How does a small protein grip a surface where greasy side chains lie scattered among lysines, glutamates and an arginine? It must cover the nonpolar patches without stranding the charges beside them. The target here is a restriction endonuclease from Oscillospiraceae.

Target sequence: MEDLKNTVAELENEHNREKQIKLLQKISELLITDYAINACGVVIEPLWVEAYYFHKGKFEDFNDHRKSKQKDGFGKLYLHTEKKISQSNRLGGVDIVMSLGDYYLSFLIKNSLIGGKFCKQVELNAILSQKEYSFENPDNVLVELKRNHKVFFTKRIGLTKESFKDENLAALPIDLLKNYPFKFKERTAFEYIEEYRKTHCESECIKECKNILGYVPKKFFNLP

The starting binder has 63 residues: VRIFPGVEDGQLYFFIFFDDGNNSSLPKRIIIPSYDEDLSEEELDKLLEKELKKVEKIAKKLQ

Backbone model:
């Protein structure tokens, strides 16, 4: 827990954009590799997360919706919809709040594992709603769970604002890409391999592509 | 039986929770084929109410 709080404390005092992005990436990485969320007796392992940060005068990402629950309480969960079917938000989601002060910092859980099974974004919202998760009296705790994953940073999906839209503020375990039904597998694998290529030869890139994707698309390489 | 809706990737899901489910299992997922992203707010509310009643009856019989 101290590593998360220390990273967040460093972020809230940082003004340099590139350093801020790296700190946001570090928090995302820790959530994927070092922590799980025990909420209402359900153990949630984050897989794919997106960082949202709005700190007036320091980092103003207008893709952050800036809901009051996105800044109130480090470690709490923010459910985008809290109601049963009739009046619910059509696009559900769950954020883990990481703010320590008067700024918005939260991480949208795009995908997760529950009991080893792949959980959708809106499905996680439904699960916690069904368990009657309460933001005001939260029944959740971050627990240490070390996992040896290779984290890849990529762009967030579905943004409508120009602010920070091209920054790599999403994170996922690239070594599990073939194991679960992530969206955009080939595009994500291609992005990763192009970065990997900067420091590895072609044969190493082909081997890594097989490792993460389970096959080698000819279009990624100059193969006969 | 409790049922929660969600829209993801252009699909309307109903997530069905049976009263005897354990904490490590996922709910049953049902895709509602009559969903259309172009439905108005009123049309969607009507669809949700109609389809929920159908699914509740079926879920009770399966429980």
């Amino acid at each position: 827990m101290e590593d998360l709080k220390n990273t967040v404390a460093e972020l809230e005092n940082e003004h340099n954009r590139e350093k801020q992005i790296k700190l946001l990436q570090k928090i995302s990485e820790l959530l994927i590799t070092d922590y799980a969320i025990n909420a209402c007796g359900v153990v949630i392992e984050p897989l794919w997360v997106e960082a949202y940060y709005f700190h007036k005068g320091k980092f103003e990402d207008f893709n952050d919706h800036r809901k009051s629950k996105q800044k109130d309480g480090f470690g709490k969960l923010y459910l985008h919809t809290e109601k049963k079917i009739s009046q619910s938000n059509r696009l559900g989601g769950v954020d883990i709040v990481m703010s320590l002060g008067d700024y918005y910092l939260s991480f949208l859980i795009k995908n997760s594992l529950i009991g080893g099974k792949f959980c959708k974004q809106v499905e996680l919202n439904a699960i916690l709603s069904q368990k009657e998760y309460s933001f005001e009296n939260p029944d959740n705790v971050l627990v240490e769970l070390k996992r040896n994953h290779k984290v890849f940073f990529t762009k967030r999906i579905g943004l409508t604002k120009e602010s920070f839209k091209d920054e790599n503020l999403a994170a996922l375990p690239i070594d599990l890409l073939k194991n679960y039904p992530f969206k955009f597998k080939e595009r994500t694998a291609f992005e990763y391999i192009e970065e990997y290529r900067k420091t590895h030869c072609e044969s190493e890139c082909i081997k890594e592509c097989k490792n993460i994707l389970g096959y080698v698309p000819k279009k990624f390489f100059n193969l006969p | 039986v409790r049922i929660f809706p969600g829209v993801e990737d252009g699909q309307l899901y109903f997530f069905i929770f049976f009263d005897d489910g354990n904490n490590s299992s996922l709910p049953k997922r049902i895709i509602i084929p009559s969903y259309d992203e172009d439905l108005s707010e009123e049309e969607l509310d009507k669809l949700l109410e109609k389809e929920l009643k159908k699914v509740e009856k079926i879920a009770k019989k399966l429980q």

Every structure and outcome here is computed, with each effect inferred by comparing modelled complexes rather than by experiment. Each round mutates the current lead, the best binder so far. Val42 and all residues numbered above 63 belong to the target; the others named are the binder's.

## Round 1

How do Val7 to Thr, Ser25 to Pro and Leu48 to Met look for binding?

Prediction: Poor; binding deteriorates. The binder shifts, and first-strand position 7 loses its backbone hydrogen bond to target Arg90. Pro25, in a loop, reaches Ile114, while helical Met48 trades Ile85 for Arg90. The starting design remains the lead.

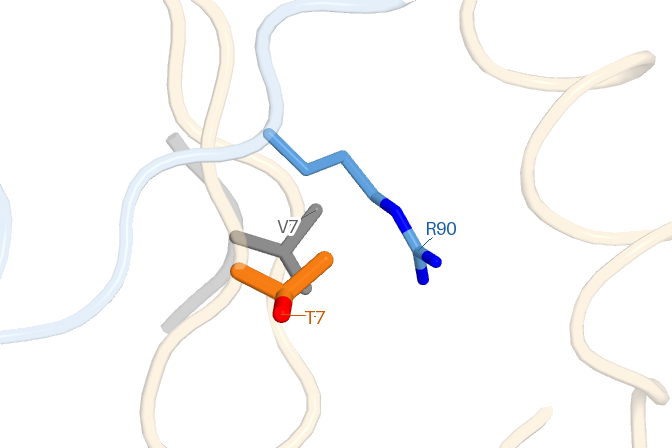
Val7 to Thr by target Arg90, with the old side chain gray, the new orange and the target blue. Here and below, any dashes link polar atoms that lie close in one sampled model; the text counts only contacts that most of the models share.

## Round 2

Is the binder improved by Val7 to Thr, Ser25 to Pro and Leu26 to Phe?

Prediction: It appears so, and all three are kept. Loop residue Phe26 retains leucine's contacts with target Ile114, Lys117, Cys119 and Glu123, adding Phe118 and Ile127. Pro25 meets Val42. The broader ring plausibly covers this patch better, though its effect is not isolated.

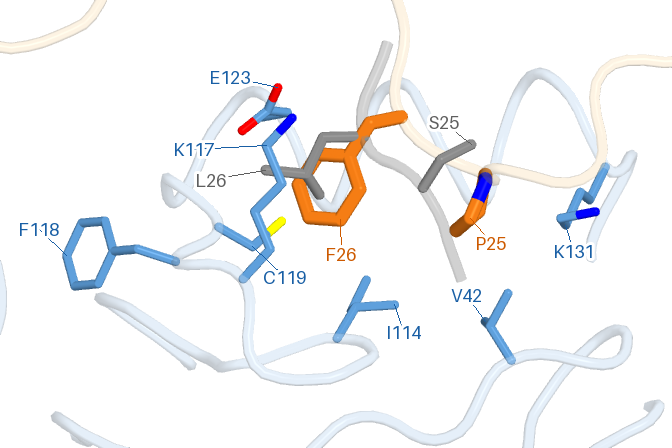
Leu26 to Phe and Ser25 to Pro near target Val42, Ile114, Phe118 and Cys119.

## Round 3

Would you expect Arg2 to Lys, Ile32 to Ser and Leu48 to Met to loosen the binder's hold?

Prediction: No, they tighten it, and all three carry forward. Lys2 preserves the first strand's salt bridge to target Glu132, Met48 reaches Arg90, and third-strand Ser32 makes no lasting contact. As the binder shifts, Phe4 packs against Leu91, Pro5 hydrogen-bonds to that residue's backbone, and Glu41 pairs with Arg90.

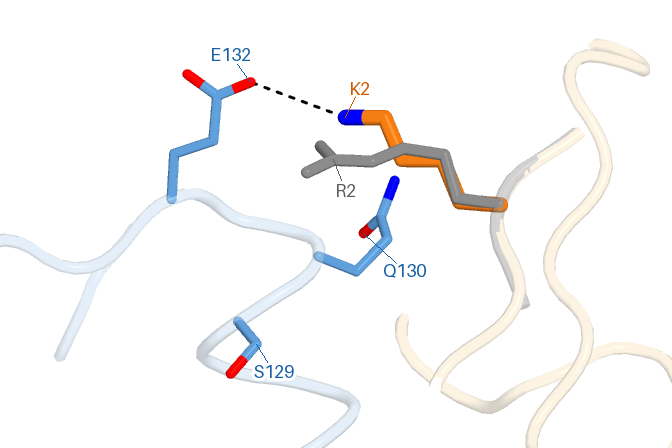
Arg2 to Lys near target Gln130 and Glu132.

## Round 4

Consider Pro5 to Phe, Phe15 to Leu and Phe26 to Leu. Worth it?

Prediction: Probably not; binding should fall sharply. Phe5 touches more of the target and second-strand Leu15 keeps its partners, but Leu26 lets go of Cys119, Glu123 and Ile127. Lys2 also loses its salt bridge.

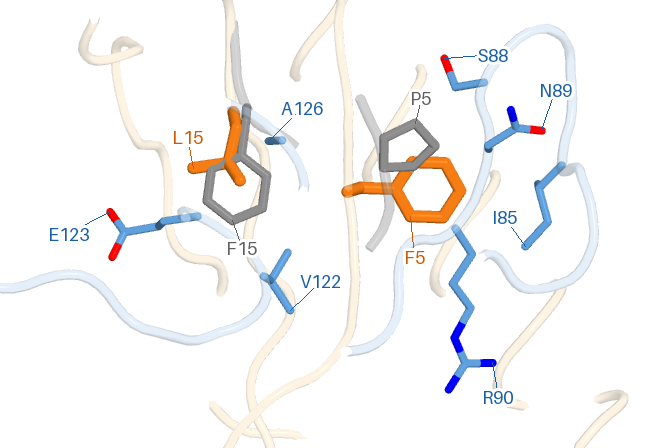
Pro5 to Phe and Phe15 to Leu near target Ser88, Arg90 and Val122.

## Round 5

How do Glu8 to Asp and Glu41 to Gln look?

Prediction: Very poor; binding deteriorates greatly. Glu8, on the first strand, hydrogen-bonds to the backbone of target Gln121 and Val122. Aspartate, one carbon shorter, bonds only to Gln121. In the helix, neutral Gln41 reduces the Arg90 salt bridge to a hydrogen bond. Either loss could matter.

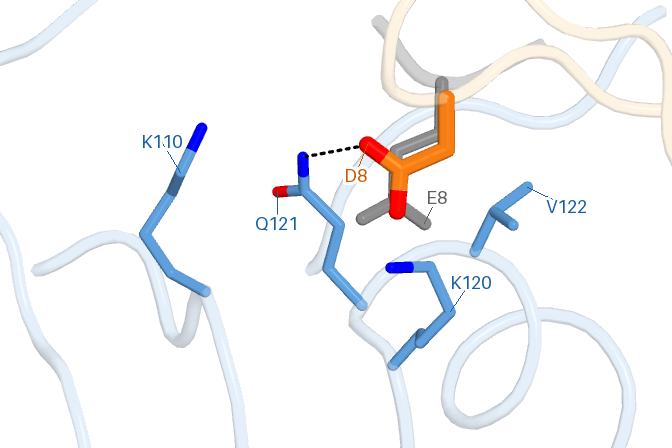
Glu8 to Asp beside target Gln121 and Val122.

## Round 6

Do Phe4 to Tyr, Leu44 to Ala and Glu49 to Asp improve the binder?

Prediction: It appears not; binding worsens. The more polar Tyr4 stays against target Ala126, Ser129 and Gln130 but leaves Leu91. The two shortened helix residues give up faint contacts with Arg90 and Ser86.

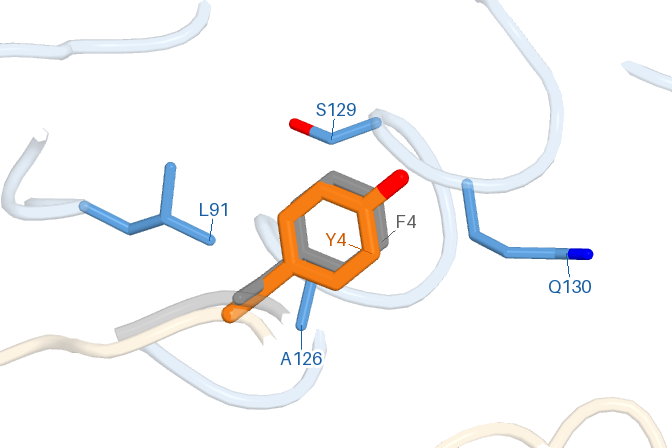
Phe4 to Tyr near target Leu91, Ala126 and Gln130.

## Round 7

Would you expect Pro5 to Gly and Pro27 to Glu to loosen the hold?

Prediction: Yes, considerably. Gly5 keeps the backbone bond but loses target Ser88. In the loop, Glu27 abandons Glu123, and neighbouring Phe26 loses Ile114, Lys117 and Cys119. Proline's rigidity may be what positions that ring.

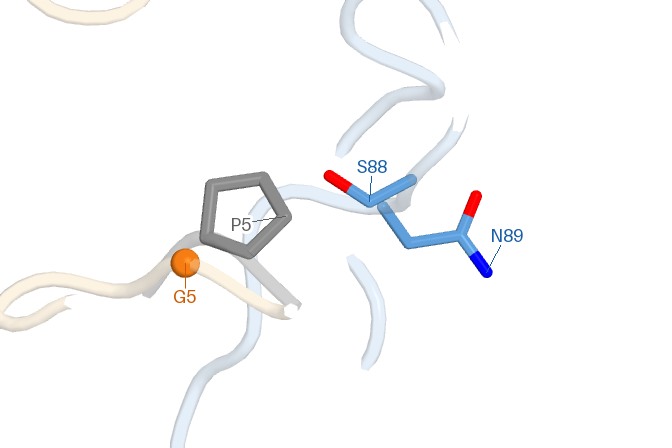
Pro5 to Gly near target Ser88 and Asn89.

## Round 8

Are Glu8 to Leu, Leu44 to Tyr and Leu52 to Ile worth making?

Prediction: Probably not; binding is expected to fall. Leu8 still lies against target Gln121 and Val122, but its hydrocarbon side chain cannot accept hydrogen bonds. In the helix, Tyr44 leans on Arg90, Glu41 loses its salt bridge there, and Ile52 drops a slight contact with Ser88.

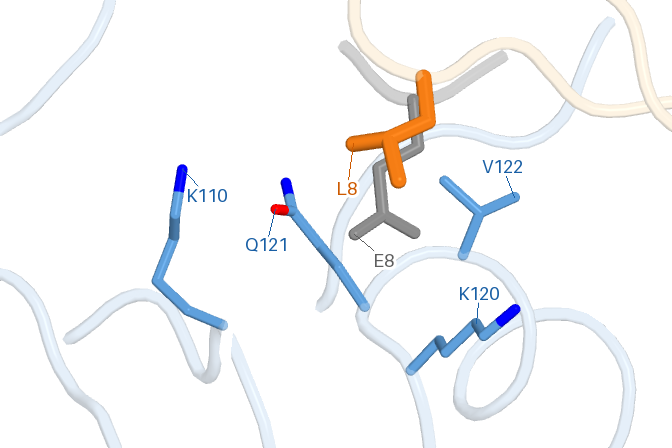
Glu8 to Leu beside target Gln121 and Val122.

## Round 9

How do Thr7 to Tyr and Met48 to Gln look for binding?

Prediction: Poor; binding declines. Tyr7 trades target Arg90 for packing on Ile85, Asn89 and Leu91, and Gln48 finds new backbone hydrogen bonds. Meanwhile Phe4 and Pro5 lose Leu91, and Glu8 its bond to Val122. New contacts can come at the expense of established ones.

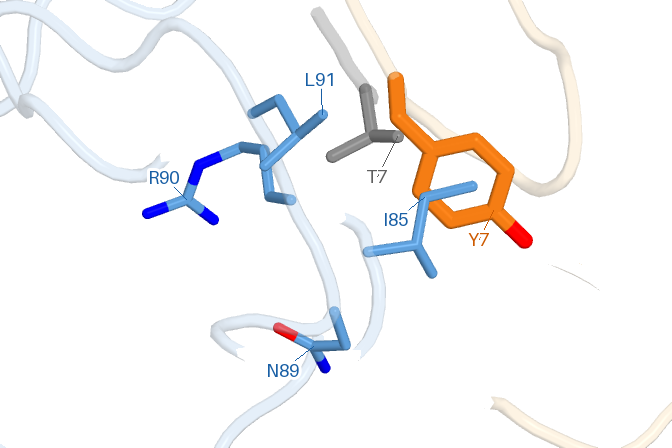
Thr7 to Tyr near target Ile85, Asn89 and Leu91.

## Round 10

Is the binder improved by Pro25 to Asn, Glu41 to Leu and Met48 to Ser?

Prediction: Apparently not; binding weakens. Asn25 gains a hydrogen bond to target Lys131, but the helix largely releases Arg90. Leu41 has no charge to pair with it, and small Ser48 only grazes it.

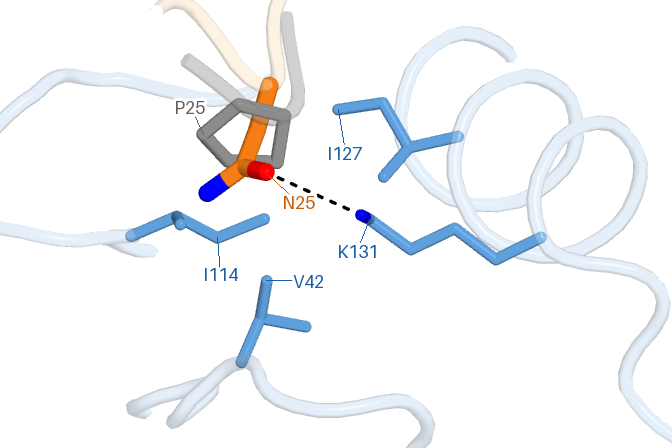
Pro25 to Asn near target Val42 and Lys131.

## Round 11

Would you expect Glu8 to Tyr, Asp9 to Gly and Leu52 to Val to loosen the hold?

Prediction: Yes, it loosens. Tyr8 packs where glutamate did, without the backbone hydrogen bonds. Gly9, in the adjoining loop, forfeits the salt bridge to target Lys183, and Val52 no longer brushes Ser88.

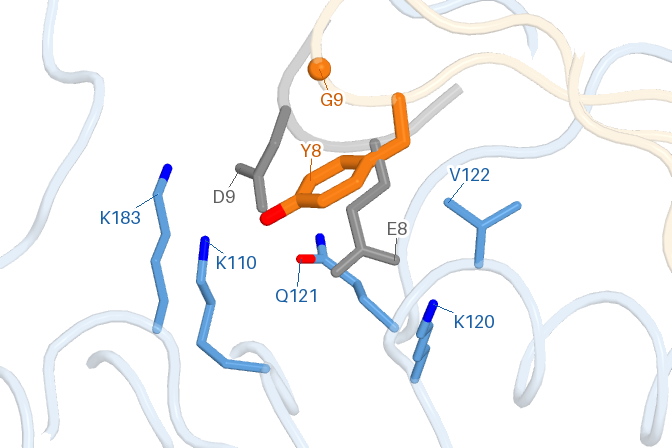
Glu8 to Tyr and Asp9 to Gly near target Gln121, Val122 and Lys183.

## Round 12

Now take Phe17 to His and Phe26 to Trp. Worth it?

Prediction: Probably not; a large drop is expected. Trp26 keeps phenylalanine's partners, but on the second strand the smaller, more polar His17 loses target Ala126 and Ile127, retaining only Gln130. Phe4 and Pro5 also part from Leu91.

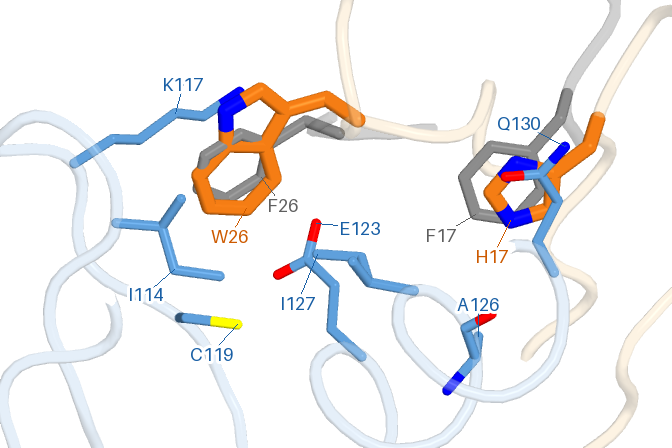
Phe26 to Trp and Phe17 to His near target Ile114, Ala126 and Ile127.

## Round 13

How do Phe26 to Trp, Pro27 to His and Glu41 to Lys look?

Prediction: Very poor; binding deteriorates steeply. Trp26 now holds only target Ile114 and Lys117, and His27 leaves Glu123, again suggesting that Pro27 supports its neighbour. Lys41 puts a positive charge against Arg90, where a salt bridge had been.

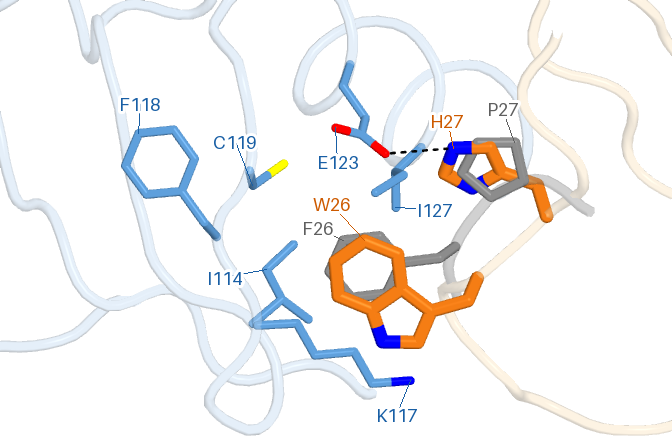
Phe26 to Trp and Pro27 to His near target Ile114, Lys117 and Glu123.

## Round 14

Do Gly6 to Ala, Phe17 to Met and Phe26 to Tyr improve the binder?

Prediction: It appears not; binding worsens greatly. First-strand Ala6 settles against target Val122, and Met17 exchanges Ile127 for Ser129. Tyr26 keeps only Ile127 of phenylalanine's partners, perhaps because its hydroxyl is hard to accommodate.

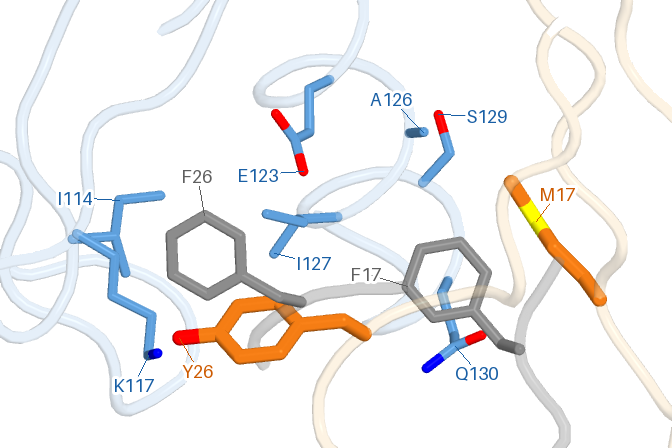
Phe26 to Tyr and Phe17 to Met near target Ile114, Ile127 and Gln130.

## Round 15

Would you expect Leu12 to Ile and Pro33 to Ile to loosen the hold?

Prediction: No, they tighten it, giving a new lead. Neither position, on the second and third strands, touches the target steadily before or after, so contacts do not explain this. Isoleucine suits strands and may steady the binder's fold.

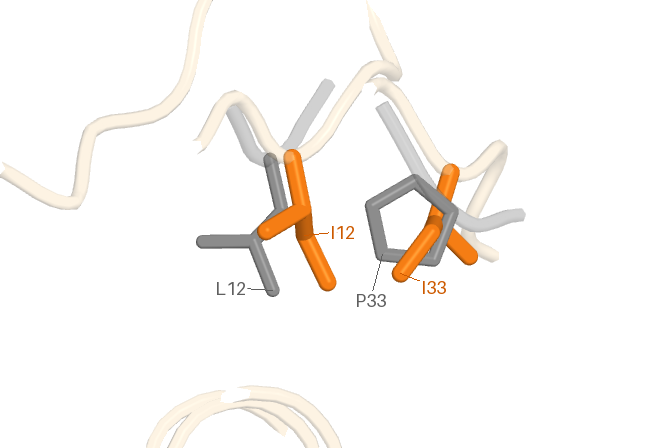
Leu12 to Ile and Pro33 to Ile, with no target residue close enough to draw.

## Round 16

Are Glu8 to Leu and Phe15 to Met worth making?

Prediction: Probably not; binding should fall a long way. Leu8 again sacrifices the hydrogen bonds to target Gln121 and Val122. Flexible Met15 keeps Val122 and Ala126 but loses Glu123.

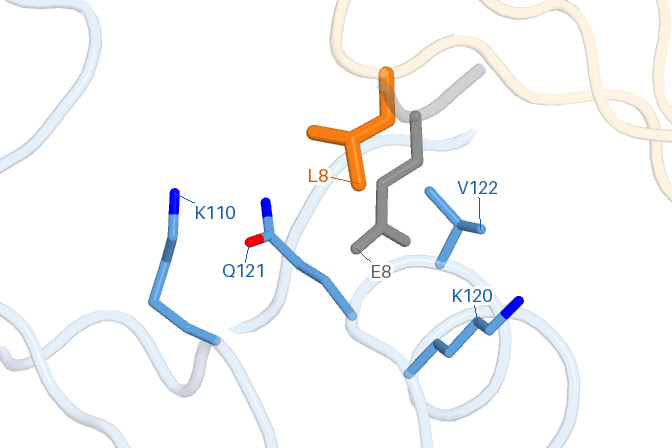
Glu8 to Leu next to target Gln121 and Val122.

## Round 17

How do Phe15 to Leu, Pro25 to Leu and Asp45 to Glu look?

Prediction: Poor; binding deteriorates. Leu15 keeps the same partners with a smaller surface, and Leu25 adds target Ile127, while Phe26 loses Glu123. In the helix, Asp45 pairs with both Lys83 and Arg90, but the longer Glu45 holds only Lys83.

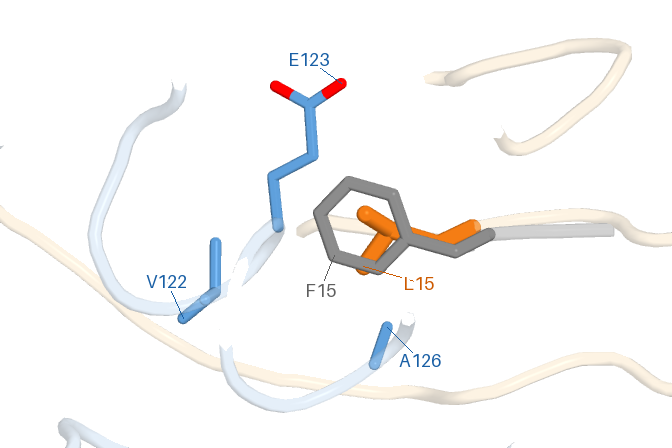
Phe15 to Leu against target Val122, Glu123 and Ala126.

## Round 18

Is the binder improved by Ile3 to Glu and Pro5 to Gln?

Prediction: It appears not; little changes, and the current lead stays. First-strand Glu3 gives up a marginal touch on target Ser88. Gln5 replaces packing on Ile85 and Ser88 with a hydrogen bond to Ser88, keeping the Leu91 backbone bond: apparently an even trade.

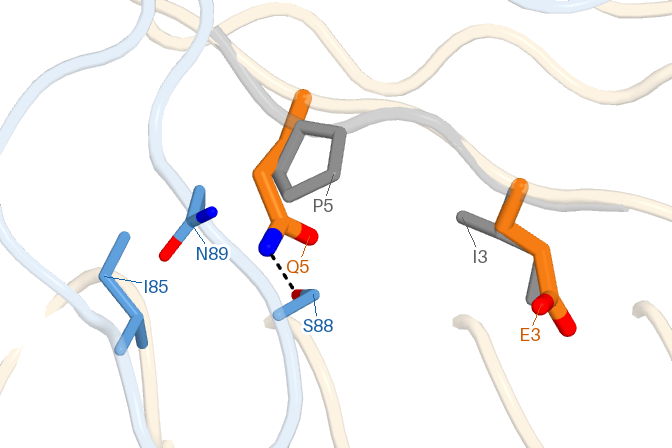
Pro5 to Gln and Ile3 to Glu near target Ile85 and Ser88.

## What the target asks for

The best design combines the mutations of rounds 2, 3 and 15. It is predicted to bind far better than the start, with a confidently modelled interface.

Final sequence: VKIFPGTEDGQIYFFIFFDDGNNSPFPKRIISISYDEDLSEEELDKLMEKELKKVEKIAKKLQ

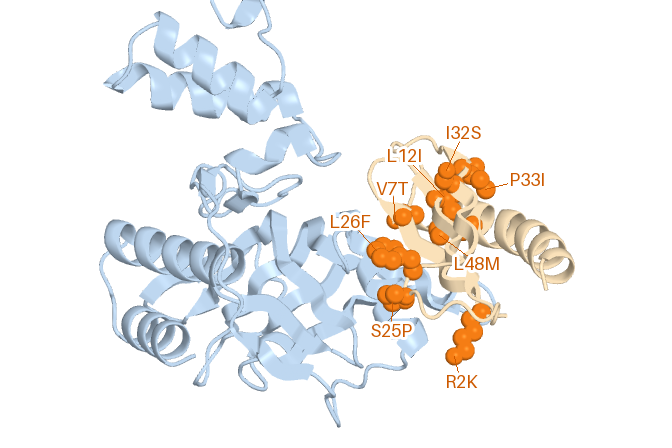
The final complex, with the target pale blue, the binder pale orange and side chains differing from the start as orange spheres.

Mutations always came in groups, so preferences at single positions are inferences. The predictions favor phenylalanines at binder positions 4, 15 and 17 along the target helix bearing Ala126, and at 26 across Ile114, Cys119 and Ile127, with Pro27 beside it. They favor Glu8 for the backbone of Gln121 and Val122, and position 5, whether proline or glutamine, bonded to the Leu91 backbone.

Around this core, they favor complementary charges: Lys2 for target Glu132, Asp9 for Lys183, and Glu41 and Asp45 for Arg90, with Met48 packed alongside. Isoleucines at 12 and 33 appear to help from outside the interface. The predictions argue against replacing the four phenylalanines, even with other aromatics, shortening Glu8 or removing its charge, giving up Pro27, and leaving Arg90 without its acidic partners.